The surface this nanobody covers is a mostly helical stretch of the molybdopterin synthase sulfur carrier subunit from Acidobacteriota, together with a neighbouring loop and the end of a strand. It offers a proline and an aspartate toward one side, a leucine and an alanine in the middle, and arginines and another proline toward the other side.

Target sequence: MKVNVLFFGATADLVGSRAFETSLPETSVAADVISLLRAKYPNLRDRKLLVAVNEQYVGENTRLSNGDQLAVFTPVSGG

Starting nanobody: QVQLQESGGGLVQAGGSLRLSCAASGHTDVLYYMGWFRQAPGKEREFVGAIRLSSGSTSYADSVKDRFTISRDNAKNTVYLEMNNLKPEDTAVYYCAASVLPSIALRRPSDADYWGQGTQVTVSS

Folding the sequences together gives this model.
């Protein structure tokens, strides 16, 4: 399945982009996206990340669907 | 970011045993699974077995179940494949693989995010 990851605030600065489209296995959950991002972007490894799916904050075990929009934040804006 | 290095391959007679090692280096804290695939000449890379690093839970392909054992040494970021009762059909290049998605077991080559260079295992009849 495909999902769109959107980065906001400090997260966008750490990544160097505002968006990232990726393909994931059909059984993927929100935690999988967080783990993928930490593996891809070393500057995110030690940061607390919050995820909203389709504009609602979700728990890490929330199942994803094809075409989902994931917004990724840090709880503390900063740089 | 993560490098995987296999060692321990070689030539062994049928019925023999061999132990492979895979050392992970770099940002290894992103890894959730490590495992082994193999590729015989002219064949596709196939799953051998994998271990979930958080729990130590293992899984194996049916063709190697009860003969091969995966273990780990987290202090050394190393995973082992102990191969017993080897058969000529086990001859292949063995690849270490690692993956980063916690809910997705490492089973298919497409599940792997990192690969080692491979080590040759040859089982003579």
């Amino acid at each position: 399945m495909k999902v769109n990851v959107l980065f906001f605030g400090a997260t966008a600065d750490l990544v160097g982009s505002r968006a990232f489209e990726t393909s994931l296995p059909e059984t993927s959950v929100a935690a999988d996206v967080i783990s993928l991002l930490r593996a891809k972007y070393p500057n995110l490894r030690d940061r607390k990340l919050l995820v909203a799916v389709n504009e609602q904050y979700v728990g890490e075990n929330t199942r994803l669907s094809n075409g989902d929009q994931l917004a990724v934040f840090t709880p503390v804006s900063g740089g | 970011q993560v490098q995987l290095q296999e060692s321990g391959g070689g030539l062994v007679q049928a019925g023999g045993s061999l132990r492979l090692s895979c050392a992970a280096s770099g940002h290894t804290d992103v890894l959730y699974y490590m495992g082994w695939f193999r590729q015989a000449p002219g064949k596709e890379r196939e799953f051998v077995g994998a271990i979930r690093l958080s729990s130590g839970s293992t899984s194996y392909a049916d063709s190697v179940k009860d003969r091969f054992t995966i273990s780990r040494d987290n202090a050394k970021n190393t995973v082992y494949l102990e191969m017993n009762n080897l058969k000529p059909e086990d001859t292949a290049v063995y690849y270490c693989a690692a993956s980063v998605l916690p809910s997705i077991a490492l089973r298919r080559p497409s599940d792997a995010d990192y690969w080692g260079q491979g080590t040759q295992v040859t089982v003579s009849s």

All structures and effects on binding here are computed by a model, not measured. Residues are numbered sequentially along each chain, without an antibody scheme. Each round makes replacements in the parent, the best design so far.

Problem: What does Y32I + I104H do to the starting nanobody?

Solution: By the model, binding becomes far less likely. In the parent, CDR3's I104 rests against target P25 and T27, while CDR1's Y32 only grazes target S35. The variant has no reliable placement. Polar histidine may suit that loop poorly, but the replacements cannot be judged separately.

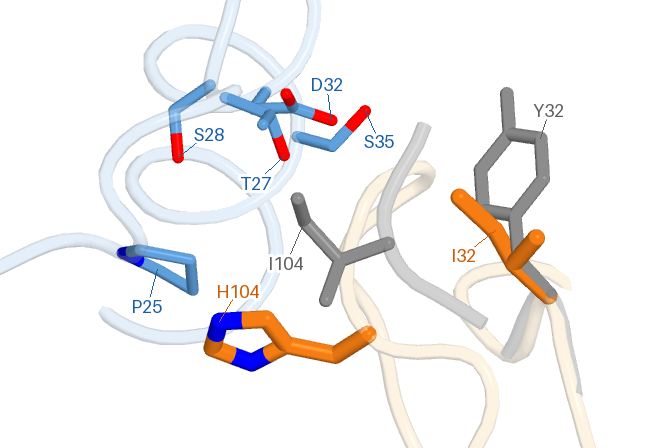
I104H + Y32I overlaid on the parent's pose, with old side chains gray, new ones orange, and target residues including P25, T27 and S35 blue. These views use one predicted model apiece and draw its polar contacts as dashes; the discussion ignores those that don't recur across predictions.

Problem: How does R52K + I104V fare?

Solution: This variant is predicted less likely to bind, and its position is uncertain. R52, in CDR2, has no lasting target contact, so suspicion falls on valine, which has less reach than isoleucine toward target P25 and T27.

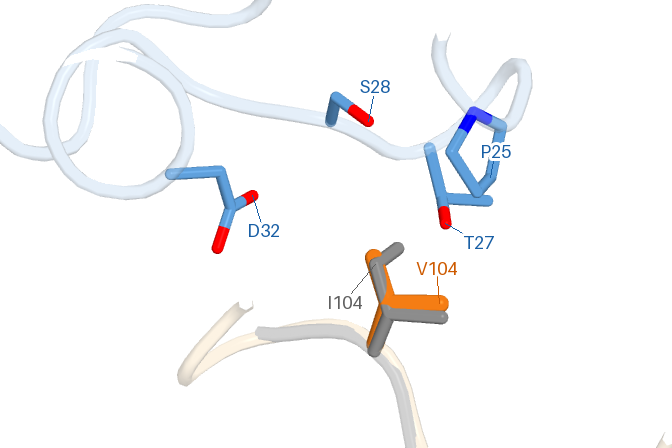
I104V beside target P25, T27, S28 and D32.

Problem: What about I104T alone?

Solution: The model rates it far less likely to bind and cannot place it reliably. Threonine keeps isoleucine's branching but is shorter and carries a hydroxyl, suggesting that the target loop needs a fuller hydrocarbon contact.

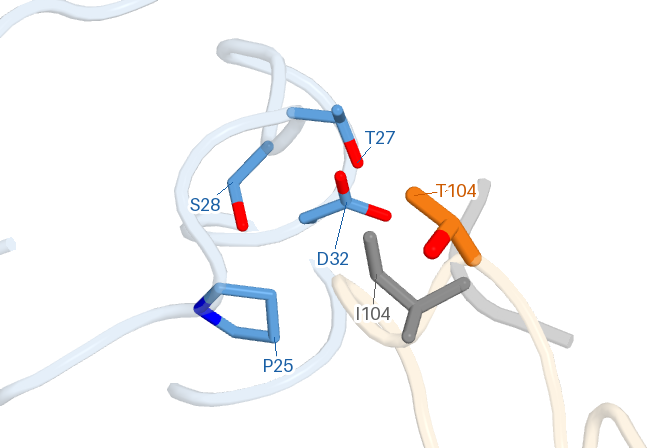
I104T overlaid on the parent's pose near target P25 and T27.

Problem: What follows from D113Y, late in CDR3?

Solution: Binding is computed to be more likely, and Y113 joins the parent. The aspartate has no stable partner, whereas tyrosine lies against target L36 and A39. Its ring probably helps by covering more of this nonpolar helix face.

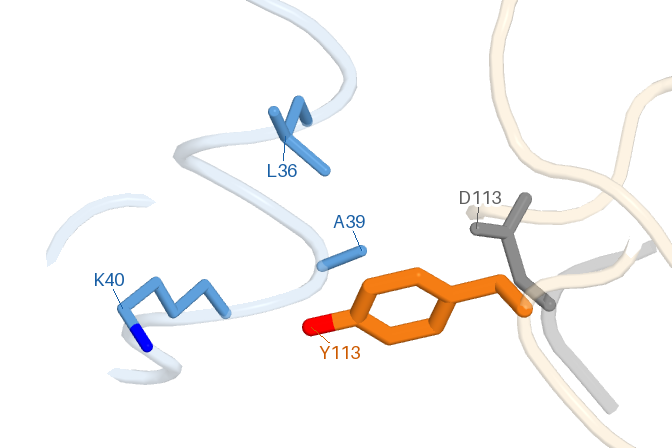
D113Y with target L36, A39 and K40.

Problem: Suppose CDR1 takes D29W. Which way does the prediction move?

Solution: The design is less likely to bind, by the model, so D29 stays. Tryptophan exchanges a salt bridge to target R45 for packing against R38, P42 and R45. Binder H27 shifts to target P42, losing its hydrogen bond and packing with R45, and binder L101 gains target L24. The lost polar interactions may outweigh the new coverage in this parent.

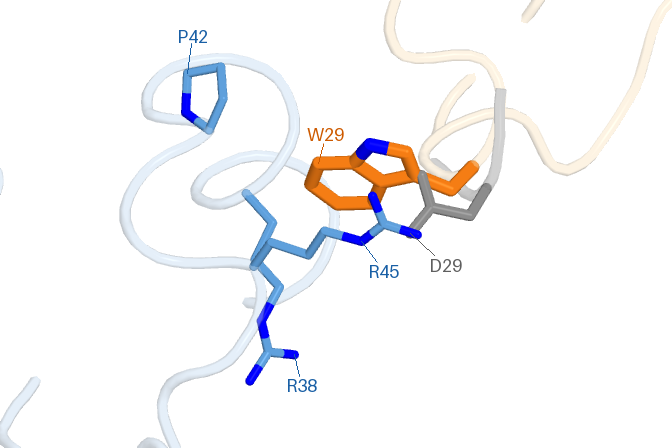
D29W with target R38, P42 and R45.

Problem: What happens with P102Y + S103Y in CDR3?

Solution: Predicted binding becomes far less likely, with no dependable pose. In the parent, P102 sits against target A31, D32 and S35, and S103 hydrogen-bonds to D32 through backbone and side chain. Bulky rings plausibly crowd this close fit, and losing proline may loosen the loop.

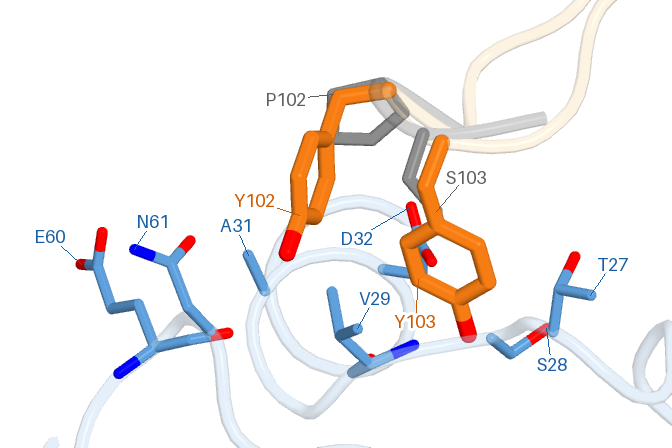
P102Y + S103Y overlaid on the parent's pose near target V29, A31 and D32.

Problem: And V100Y + I104W?

Solution: This pair also leaves the nanobody far less likely to bind in the model, which settles on no clear arrangement. Binder V100 normally meets target L36 and A39, and I104 meets the target loop. Either site may lack room for an aromatic ring.

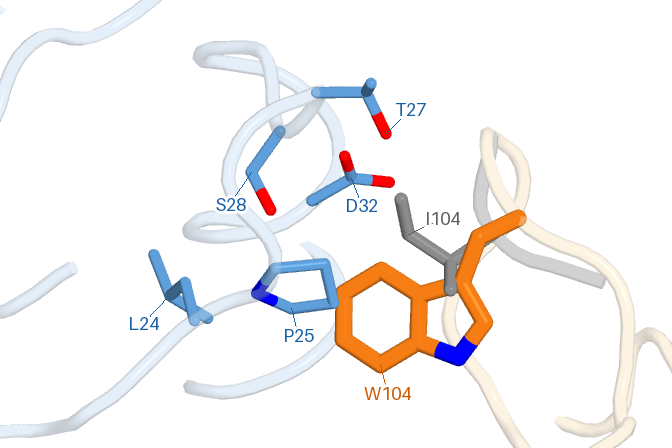
I104W with target L24, P25 and T27.

Problem: What does L101Y + D111Y bring to CDR3?

Solution: The model finds binding more likely, and both replacements carry forward. Y101 keeps leucine's contacts with target P25 and D32 and extends to L36. Y111 settles against P25, which the aspartate only brushes. Aromatic rings often pair well with proline, though either replacement could supply the gain.

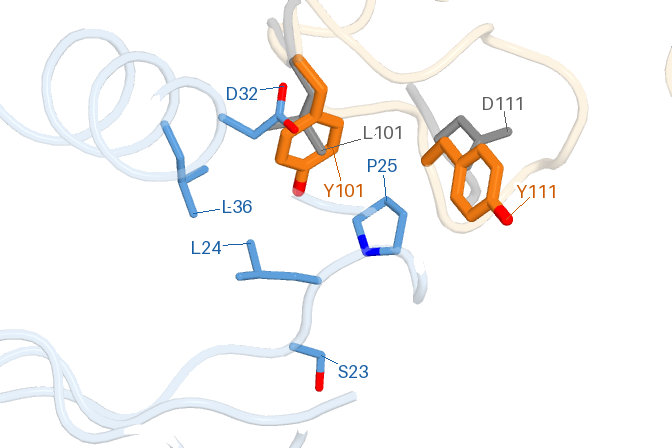
L101Y + D111Y around target P25, D32 and L36.

Problem: How does Y101L + S103N compare with this parent?

Solution: It is computed to be less likely to bind. Leucine gives up target L36, while asparagine preserves hydrogen bonding to target D32 and adds packing there and on V29. Elsewhere, binder D29 loses its salt bridge and P102 loses target A31, so the fit may have shifted.

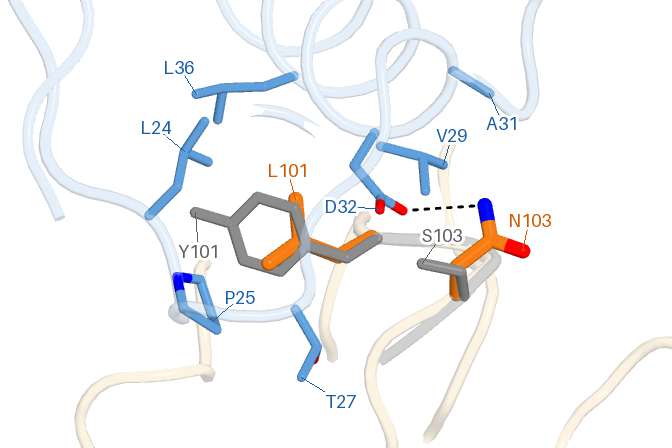
Y101L + S103N with target P25, V29, D32 and L36.

Problem: What should we expect from I104M?

Solution: Binding is far less likely, by the model. Methionine touches target P25 and T27 just as isoleucine does, so the contacts do not explain the drop. Isoleucine's stiffer, branched shape may matter.

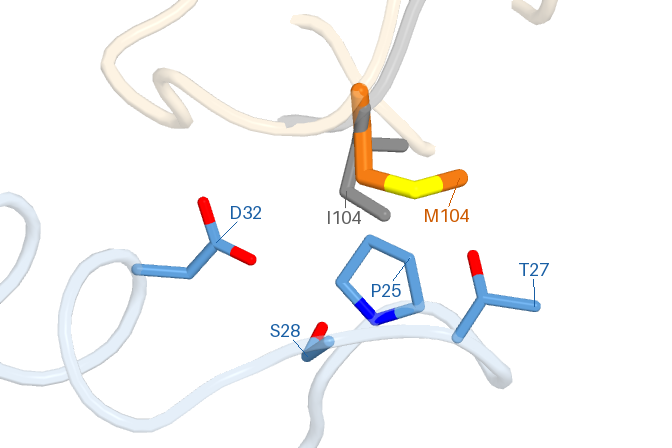
I104M beside target P25 and T27.

Problem: Where does V30Y + Y101L lead?

Solution: It yields a design predicted less likely to bind. Binder position 30, in CDR1, leaves target A39 for R38 and R45, and D29's salt bridge disappears. L101 again misses target L36. A new backbone hydrogen bond from binder V100 to target S35 apparently does not compensate.

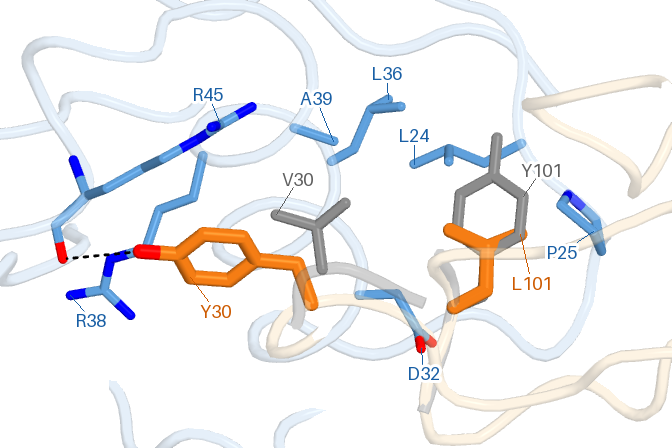
V30Y + Y101L with target L36, R38, A39 and R45.

Problem: What is the effect of S103D + I104L?

Solution: The modelled variant is far less likely to bind and lacks a trustworthy pose. Aspartate would put negative charge beside target D32, where serine donates a hydrogen bond, and leucine moves the branch point facing target P25 and T27. Either could be costly.

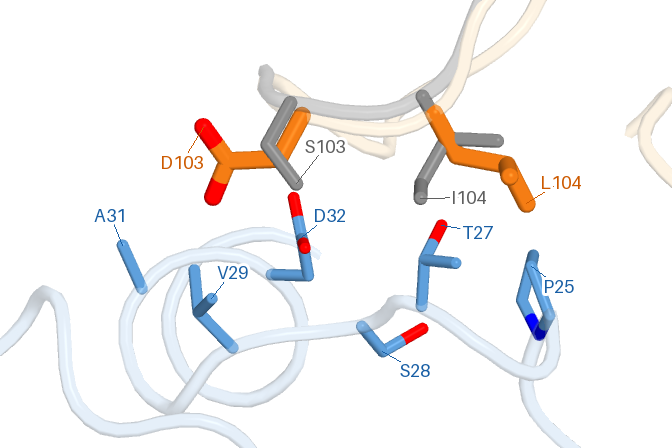
S103D + I104L overlaid on the parent's pose near target P25, T27 and D32.

Problem: How about Y101V + Y111F?

Solution: The model judges binding far less likely and leaves the placement unresolved. Valine is probably too short to span target P25, D32 and L36, while phenylalanine keeps the ring that faces P25 in the parent. Position 101 is the likelier cause, though this round does not isolate it.

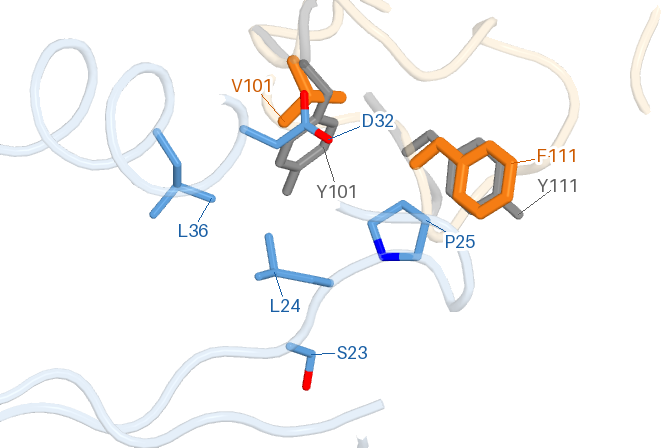
Y101V + Y111F with target P25, D32 and L36.

Problem: What comes of D29W + P109E?

Solution: The result is more likely to bind, by the model, and becomes the parent. W29 again trades the salt bridge for contact with target R38, P42 and R45, and binder H27 stops packing against R45. E109, in CDR3, has no persistent target contact, like the proline before it. Since D29W alone fares worse earlier, the difference may come from E109 or from the Y101 and Y111 now present. The contacts do not settle which.

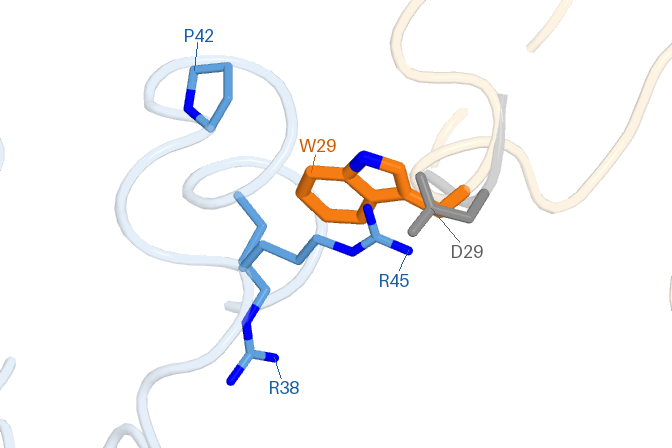
D29W beside target R38, P42 and R45.

Problem: What if we now make W29D + Y101L?

Solution: Predicted binding becomes less likely, so W29 and Y101 remain. D29 recovers its salt bridge but gives up target R38 and P42, and binder H27 moves from P42 back to R45. L101 loses target L36. Every return to leucine accompanies a decline, which supports tyrosine here, although the reversal is never made alone.

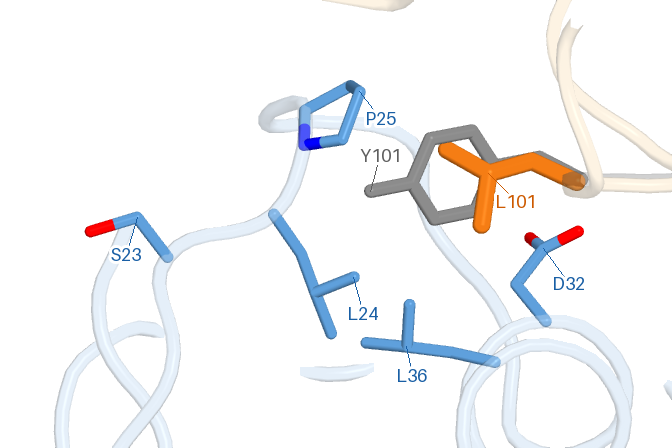
Y101L with target P25, D32 and L36.

Problem: How does H27N + V30A in CDR1 turn out?

Solution: The model finds it about as likely to bind, and the parent is kept. Asparagine only skims target P42, where histidine packs, while alanine still reaches target A39. The extra bulk of H27 and V30 seems to matter little.

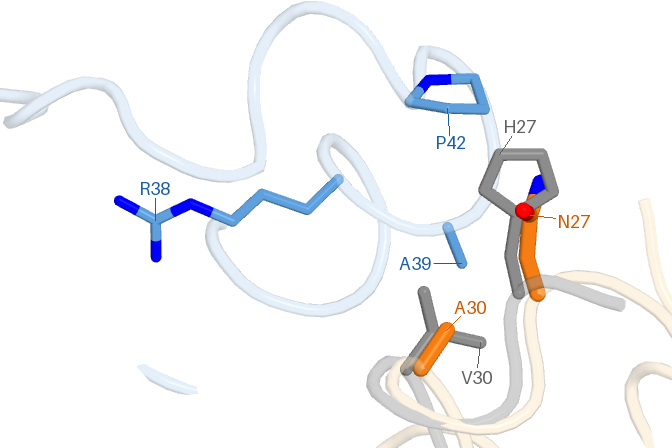
H27N + V30A with target R38, A39 and P42.

The best design carries D29W + L101Y + P109E + D111Y + D113Y and is predicted far more likely to bind than the start, with a confidently modelled interface.

Its sequence: QVQLQESGGGLVQAGGSLRLSCAASGHTWVLYYMGWFRQAPGKEREFVGAIRLSSGSTSYADSVKDRFTISRDNAKNTVYLEMNNLKPEDTAVYYCAASVYPSIALRRESYAYYWGQGTQVTVSS

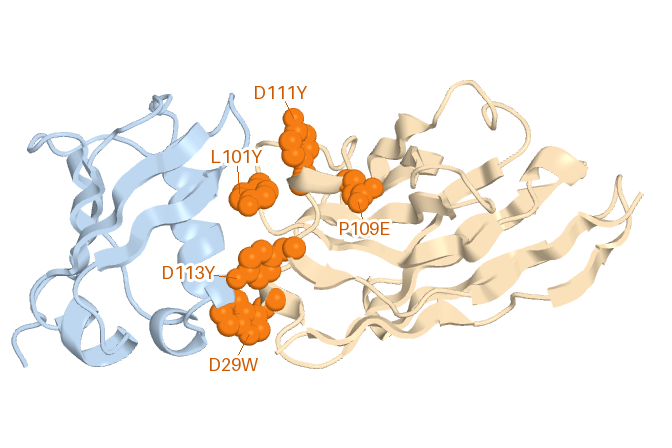
The whole final complex, with the target pale blue, the binder pale orange, and side chains that differ from the start as orange spheres.

What, then, does this target want? The predictions favor a closely fitted CDR3 core: compact V100 against target L36 and A39, P102 against the helix, small S103 hydrogen-bonding to target D32, and isoleucine at 104 against target P25 and T27. The evidence is firmest for I104, since the others change only in pairs.

Around that core, they favor aromatic coverage, with Y113 on target L36, Y101 spanning target P25 to L36, and Y111 on P25. Only Y113 shows its benefit alone. Tryptophan at binder position 29, over the target's arginines and P42, is favored only in the design that also has Y101, Y111 and E109. Binder positions 27 and 30 tolerate smaller residues.

The predictions argue against replacing I104, even conservatively. More tentatively, they discourage large rings at binder positions 30, 100, 102 and 103, a smaller side chain at 101, and negative charge facing target D32.